# Tuning a minibinder against a thioredoxin domain-containing protein

The target is a thioredoxin domain-containing protein from the 50 kb inversion clade: MEEKKELKKSKVIKIDSQKSWEHHISHATNKKYPVVVHFSAFWCVPSIVMNPFFQELASTYEDVLFLTLDVDEVKEIASKMEIKAMPTFLLLSGGTPMDKIVGANPDEIRKRIDHFVNSTHSYKSV

The starting design is an 82-residue minibinder: SEEEEVERLKQRFLNVLRELEEAFREMESEEKMRQIMEELAPRFRKELSKKFDEETTNRVLRELAGSFEFEENGIKIEFRFN

Predicted starting complex, target first:
Amino acid sequence: MEEKKELKKSKVIKIDSQKSWEHHISHATNKKYPVVVHFSAFWCVPSIVMNPFFQELASTYEDVLFLTLDVDEVKEIASKMEIKAMPTFLLLSGGTPMDKIVGANPDEIRKRIDHFVNSTHSYKSV
Amino acid sequence: SEEEEVERLKQRFLNVLRELEEAFREMESEEKMRQIMEELAPRFRKELSKKFDEETTNRVLRELAGSFEFEENGIKIEFRFN
Repeated sequence: MEEKKELKKSKVIKIDSQKSWEHHISHATNKKYPVVVHFSAFWCVPSIVMNPFFQELASTYEDVLFLTLDVDEVKEIASKMEIKAMPTFLLLSGGTPMDKIVGANPDEIRKRIDHFVNSTHSYKSV
Repeated sequence: SEEEEVERLKQRFLNVLRELEEAFREMESEEKMRQIMEELAPRFRKELSKKFDEETTNRVLRELAGSFEFEENGIKIEFRFN
């Protein structure tokens, strides 16, 4: 009898510190994984209701690192990335922001993430 | 002070819960809403525990649970805290 799959770990990694942020960004850069970051706030319902959608995305794209963070827990990260509204989805390649998607629009977010992943190295570089 | 901060956080949590009720009507997915509610309760506890002792934290959570309950399509969803 095979093991049940119901408690498979979520592929979304929660960032709760600057050190964790730096670690995962550095790891993704070294492995050349595109990164998608969900900037959320638990006071912001549109961002909270996106959590199941974001987990679905993470299960769809295996070679992409999906991170989530609460801007009230890591205010300096959100400030440095110039995140001004929640939710915001930040797409990174090599540690460099390539796209910033503001708002809770699943169809738009999925479309732009798919485009980003298929481009792998650049959204608008060069 | 402390009482002002308790009341402010409590009202902020209540606003989140009311907005979720509205979002539930638009999502029409009991499973996703239950998932969100299960993730939200520990977050409220965590935020309260940063500022208040266990007794105050439990009191506020009980008041929130007693103040909030909604029903959609004959299904009653309660906000429960461990």

The site combines a loop carrying the target's aromatic F42 and W43 with a helical stretch that presents V45, I48, V49, N51, P52 and Q55. The target's acidic D70 and E73 lie beside the aromatic patch. The binder's first helix leans mainly on W43 and V45, while its second runs from P52 past F42 to the acidic pair.

Every structure here is computed, and each verdict on binding comes from assessing a predicted interface, with nothing measured. Each candidate is made from the best design so far and compared with it, and only improvements are carried forward.

## E39L and F44I

This pair in the second helix comes out behind in the prediction. The binder's F44 rests against target F42, whereas isoleucine finds no steady partner. Binder E39 only grazes target N51 and Q55, and leucine grazes N51 alone. Binder Q35 also slips off target P52. Losing the aromatic pairing is a plausible cost, though the two substitutions cannot be judged separately.

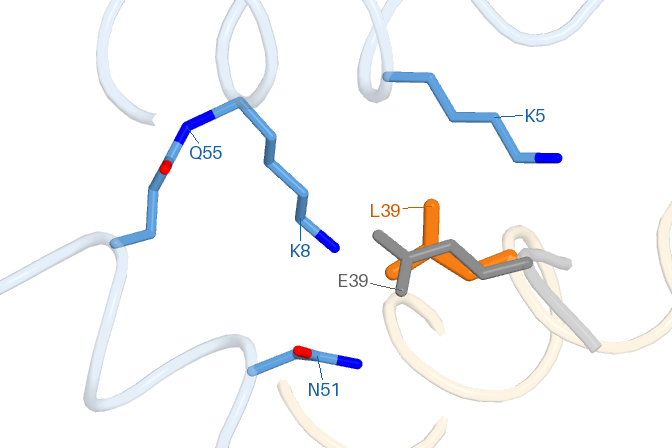
E39L near target N51 and Q55, with the old side chain in gray, the new one in orange and target residues in blue. Each close-up shows one of several predicted models, with close polar atoms joined by dashes; only those that persist from model to model count as bonds in the text.

## R43H

Predicted binding is reduced by R43H. From the second helix, arginine lies against target F42 and forms a salt bridge with target D70, despite the positive charge of target K14 nearby. Histidine keeps the F42 contact but loses the bridge, probably because it is shorter and mostly uncharged.

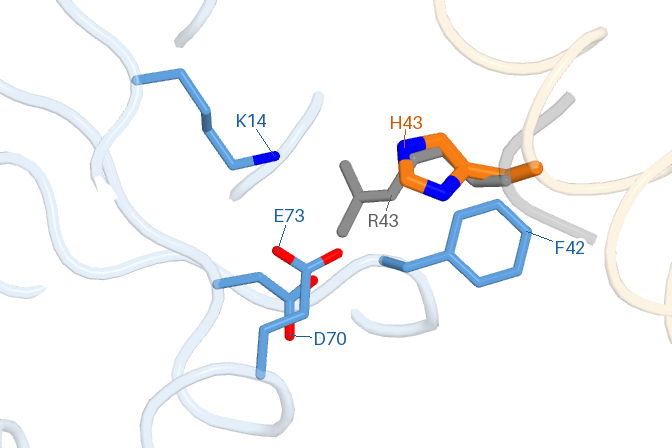
R43H with target K14, F42, D70 and E73.

## V16W and I36L

Together, V16W and I36L are expected to hurt. In the first helix, tryptophan keeps valine's contacts with target W43 and V45, reaches target F42 and hydrogen bonds to its backbone. In the second, leucine at 36 trades target V49 and P52 for I48 and N51.

Other contacts come and go, and the losses include the salt bridge from binder K46 to target E73. A local gain may be outweighed by rearrangement across the interface.

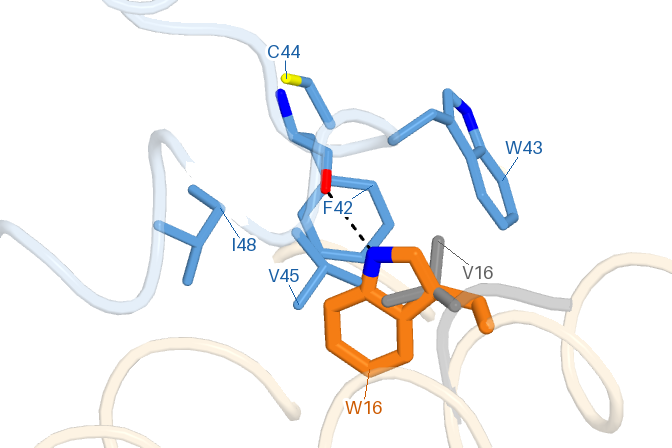
V16W with target F42, W43, V45 and I48.

## E19Y

The E19Y candidate falls behind in the prediction. Glutamate and tyrosine both rest on target V45 from the first helix, so the ring brings no new partner. The contacts do not explain the decline.

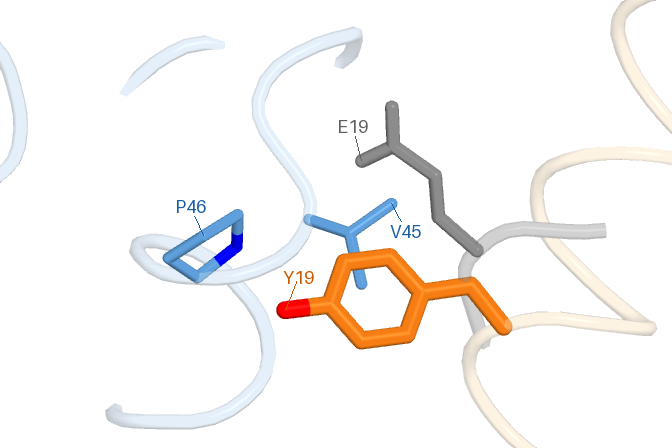
E19Y beside target V45 and P46.

## I36M

With I36M, predicted binding is sharply reduced. Isoleucine in the second helix sits against target V49 and P52, but the methionine candidate cannot be placed on the target with confidence. Both side chains are hydrophobic, which suggests that isoleucine's compact, branched shape matters here.

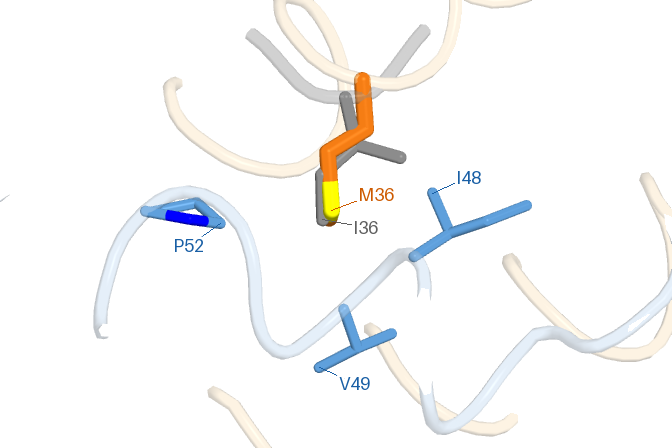
I36M with target I48, V49 and P52.

## R43K

Exchanging R43 for lysine is expected to hurt. Lysine still touches target F42 and stays close to target K14, but the salt bridge with target D70 disappears. A new contact between binder L40 and target I48 apparently does not compensate. Charge alone seems insufficient, and arginine's broad, flat tip may fit this spot better.

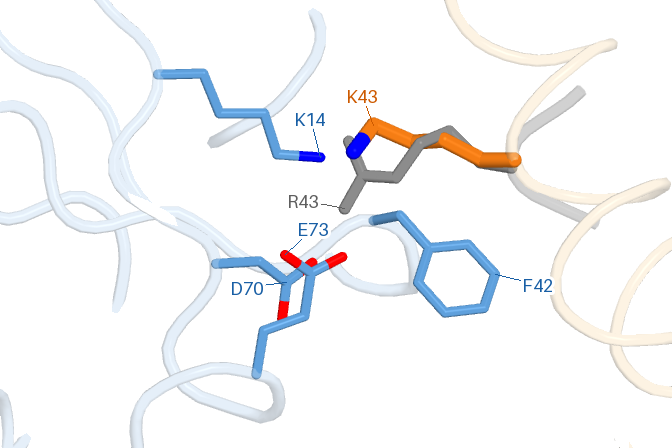
R43K among target K14, F42, D70 and E73.

## R12V

Predicted binding is essentially unchanged by R12V, so arginine stays. It lies against target W43 from the first helix, while the shorter valine hardly reaches the ring. Binder F13 also loses W43, but binder I36 and L40 pick up target I48. These gains and losses may roughly cancel.

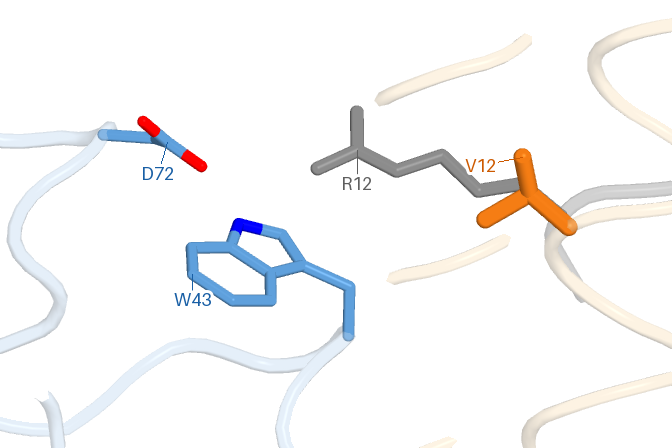
R12V with target W43 and D72.

## Q35S

Q35S comes out about level in the prediction and is not kept. In the second helix, glutamine touches target P52 and hydrogen bonds to target Q55, while serine makes no lasting target contact. Those interactions therefore appear dispensable, at least when the replacement is small and polar.

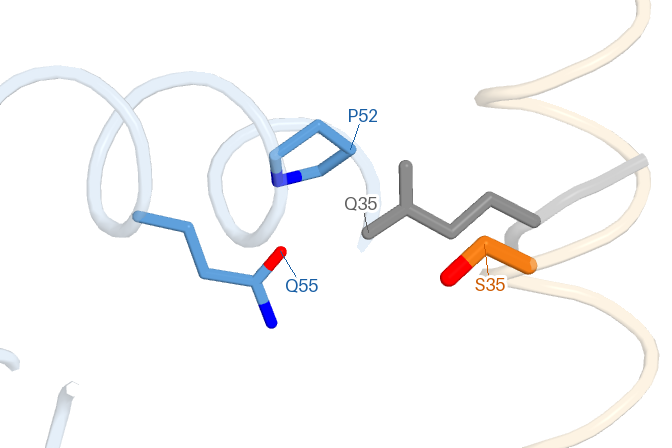
Q35S beside target P52 and Q55.

## Q35F

Phenylalanine at the same position is expected to hurt badly. In place of glutamine's defined contacts with target P52 and Q55, there is no reliable bound arrangement. Since serine gives up those contacts without a clear penalty, the likelier problem is the bulk of the ring.

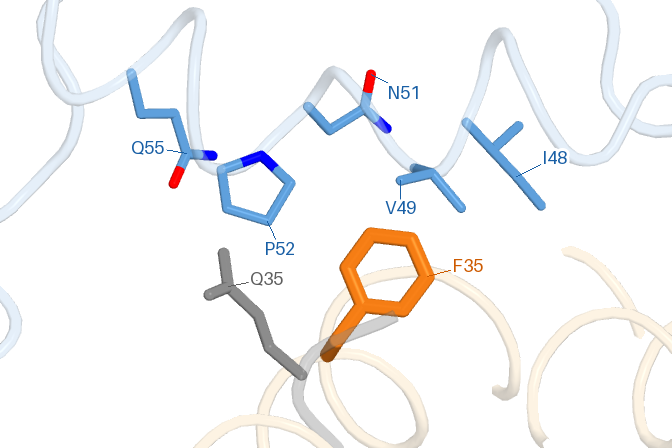
Q35F with target I48, V49, N51, P52 and Q55.

## F13M

F13M comes out ahead in the prediction and joins the best design so far. Phenylalanine in the first helix touches both target F42 and W43, whereas methionine touches only W43. That does not itself explain a gain. One possibility is that a flexible chain settles beside the target's aromatic pair more easily than a rigid ring.

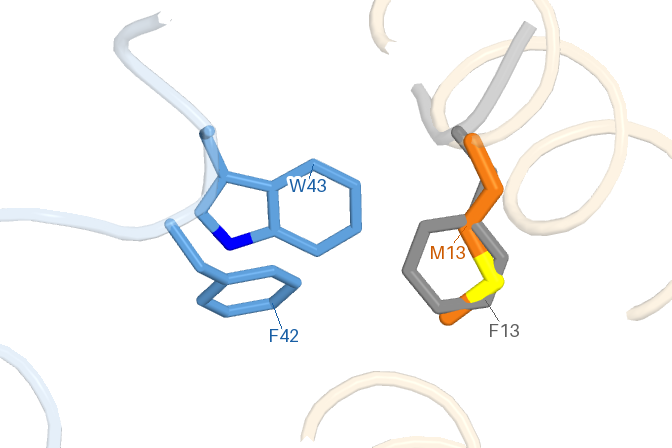
F13M next to target F42 and W43.

## Q35W and E47Y

Added to the design carrying M13, Q35W and E47Y greatly reduce predicted binding. Beforehand, binder Q35 hydrogen bonds to target Q55, and E47, farther along the second helix, leans on target F42. Afterward, the binder's placement is uncertain. A large ring at 35 is again a suspect, but E47Y could also contribute.

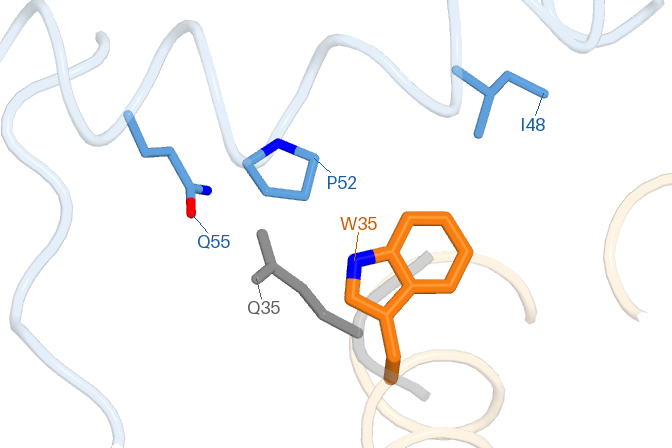
Q35W with target I48, P52 and Q55.

## Q35F with M13 in place

On this background, Q35F comes out far behind in the prediction. The ring meets target P52, the hydrogen bond to target Q55 is gone, and the binder shifts. Binder F24 now reaches target V49, but K32 loses target P52 and I36 loses both V49 and P52. The ring seems to make room for itself by displacing its neighbors.

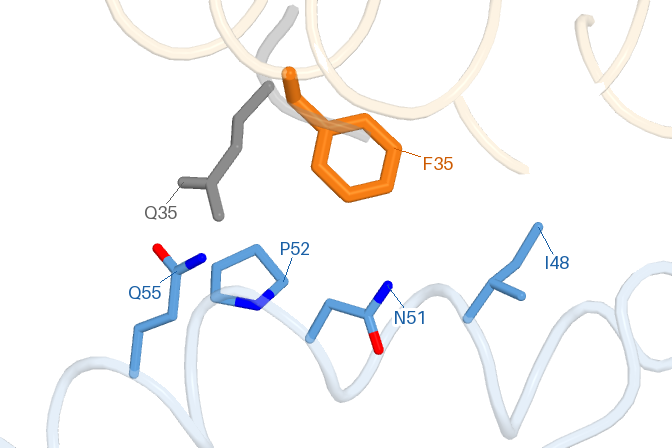
Q35F with target I48, N51, P52 and Q55.

## L9I and L20F

These first-helix substitutions are expected to hurt severely. In the best design so far, L9 has no steady target partner and L20 nestles against target V45 and I48. The candidate yields no dependable model of the complex. Crowding by the ring at 20 is plausible, although a branched isoleucine at 9 could also disturb the helix.

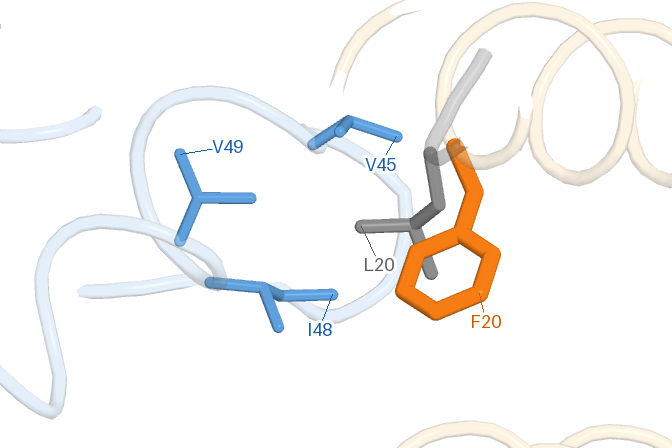
L20F near target V45, I48 and V49.

## K46Y

Predicted binding drops with K46Y. Lysine in the second helix forms a salt bridge with target E73, while neutral tyrosine has no steady target contact. Binder R43 also stops nestling against E73, and binder L20 loses target I48. This acidic edge appears to prefer a positive partner.

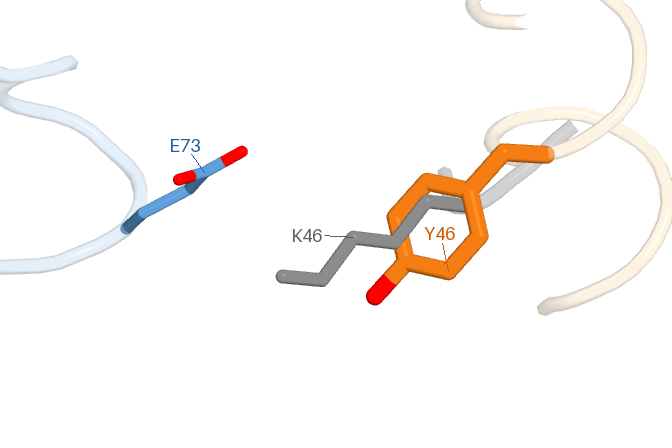
K46Y beside target E73.

## K32L and Q35F

The candidate combining K32L and Q35F lands far behind in the prediction. Binder K32 had rested on target P52, with Q35 hydrogen bonding to target Q55, but now no placement is trustworthy. Q35F is already very costly alone, so this says little about leucine at 32.

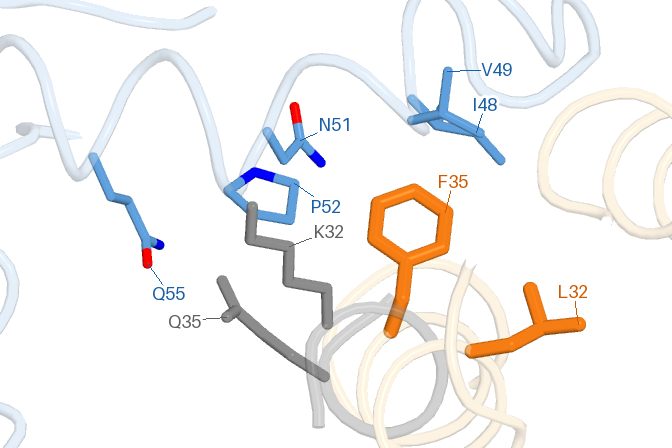
Q35F and K32L, laid onto the earlier design's pose, with target I48, V49, N51, P52 and Q55.

## P42E and R43K

Combining P42E with R43K reduces predicted binding. Position 42 in the binder's second helix has no steady target contact as either residue. At 43, arginine now bridges to both target D70 and E73. Lysine keeps those bridges and the contact with target F42, but fits less closely against E73 and brings its charge near target K14. Binder L20 also loses target I48.

The result is consistent with arginine's shape mattering beyond its salt bridges, though P42E may share the cost.

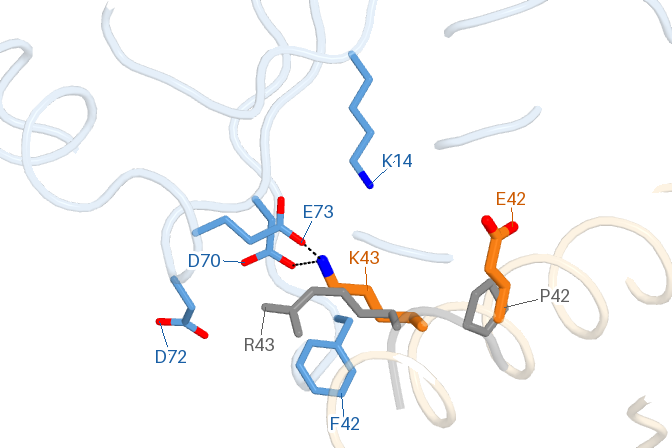
R43K and P42E with target K14, F42, D70 and E73.

## L40V and E69H

Predicted binding is improved by L40V and E69H, and both are carried forward. Valine in the second helix keeps leucine's contact with target F42. Position 69 lies in a binder loop and has no steady target partner before or after.

Nearby, binder V16 gains contact with target V45, and binder E47 moves from target F42 to W43, although it also approaches the like-charged target E73. A smaller residue at 40 may let the helices settle differently, but neither substitution is tested alone.

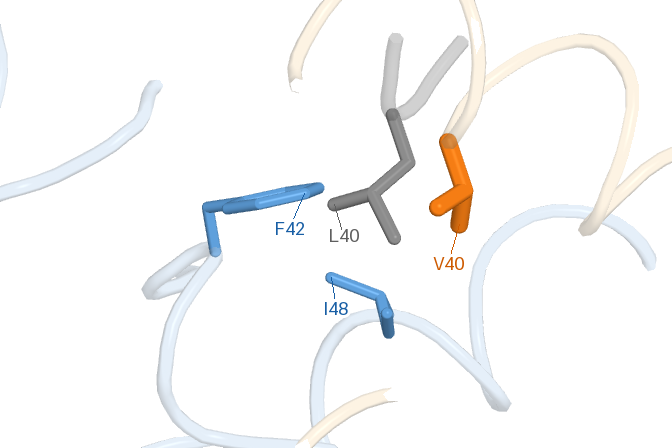
L40V with target F42 and I48.

## K32D

K32D is expected to help, and it is kept. Early in the second helix, lysine touches target P52 and, in the best design so far, forms a salt bridge with target E56. Aspartate keeps P52 and gives up the bridge.

Meanwhile, binder Q35 regains its hydrogen bond to target Q55, binder E47 no longer sits close to target E73, and binder L20 loses target I48. Reduced repulsion may contribute, as may the general stabilizing effect of an acidic residue near the start of a helix.

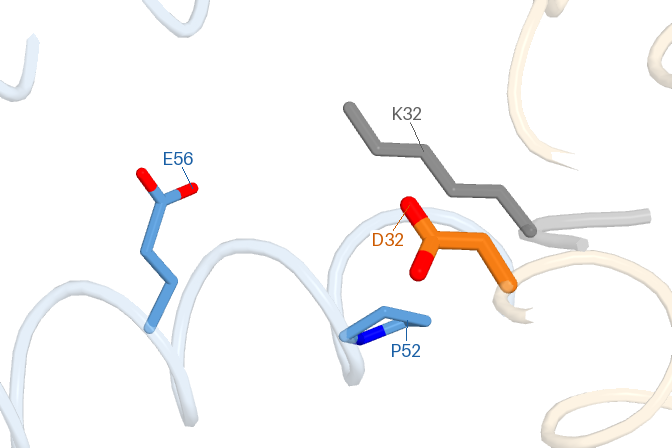
K32D beside target P52 and E56.

## F79L

F79L leaves predicted binding about the same and is not adopted. Neither side chain makes steady contact with the target from this binder loop, which probably explains the lack of effect.

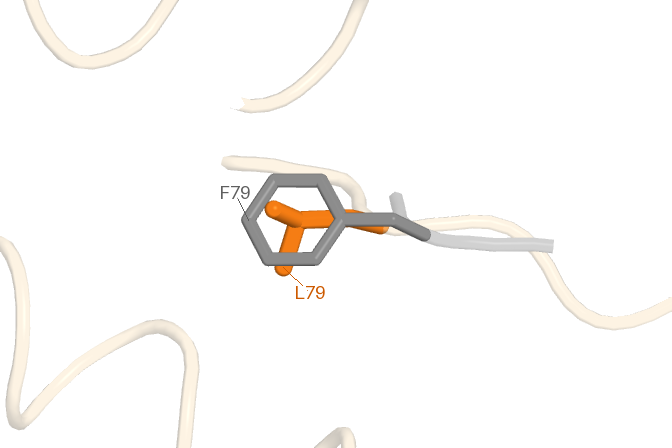
F79L, with no target residue close enough to be drawn.

## The resulting design

The best design overall carries F13M, K32D, L40V and E69H, and comes out far ahead of the start in the prediction, with a confidently modelled interface.

Its sequence is: SEEEEVERLKQRMLNVLRELEEAFREMESEEDMRQIMEEVAPRFRKELSKKFDEETTNRVLRELAGSFHFEENGIKIEFRFN

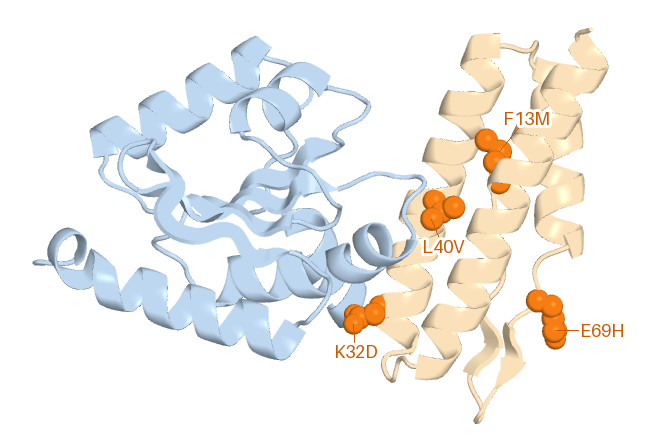
The whole final complex, with the target in pale blue, the binder in pale orange and side chains that differ from the start as orange spheres.

## What this target wants from a binder

The predictions favor covering the target's aromatic loop and neighboring V45 mostly with non-aromatic side chains. Binder L9, R12, M13, V16 and E47 surround target W43, while V16, E19 and L20 cover target V45. Methionine is preferred to phenylalanine at 13, and 12 tolerates valine. Target F42 is met by binder V40, R43 and the ring of F44, though the evidence for V40 and F44 comes only from paired substitutions.

At the acidic edge, the predictions favor long, positive side chains: arginine at binder position 43 for target D70 and E73, and lysine at 46 for E73. Histidine or lysine at 43 and tyrosine at 46 are expected to weaken binding.

Around target P52, fit appears to matter most. The favored binder residues are isoleucine at 36, aspartate over lysine at 32, and a modest polar side chain such as glutamine or serine at 35, with E39 hydrogen bonding to target N51. The predictions argue against tyrosine at binder position 19, and most clearly against methionine at 36 or a bulky aromatic ring at 35.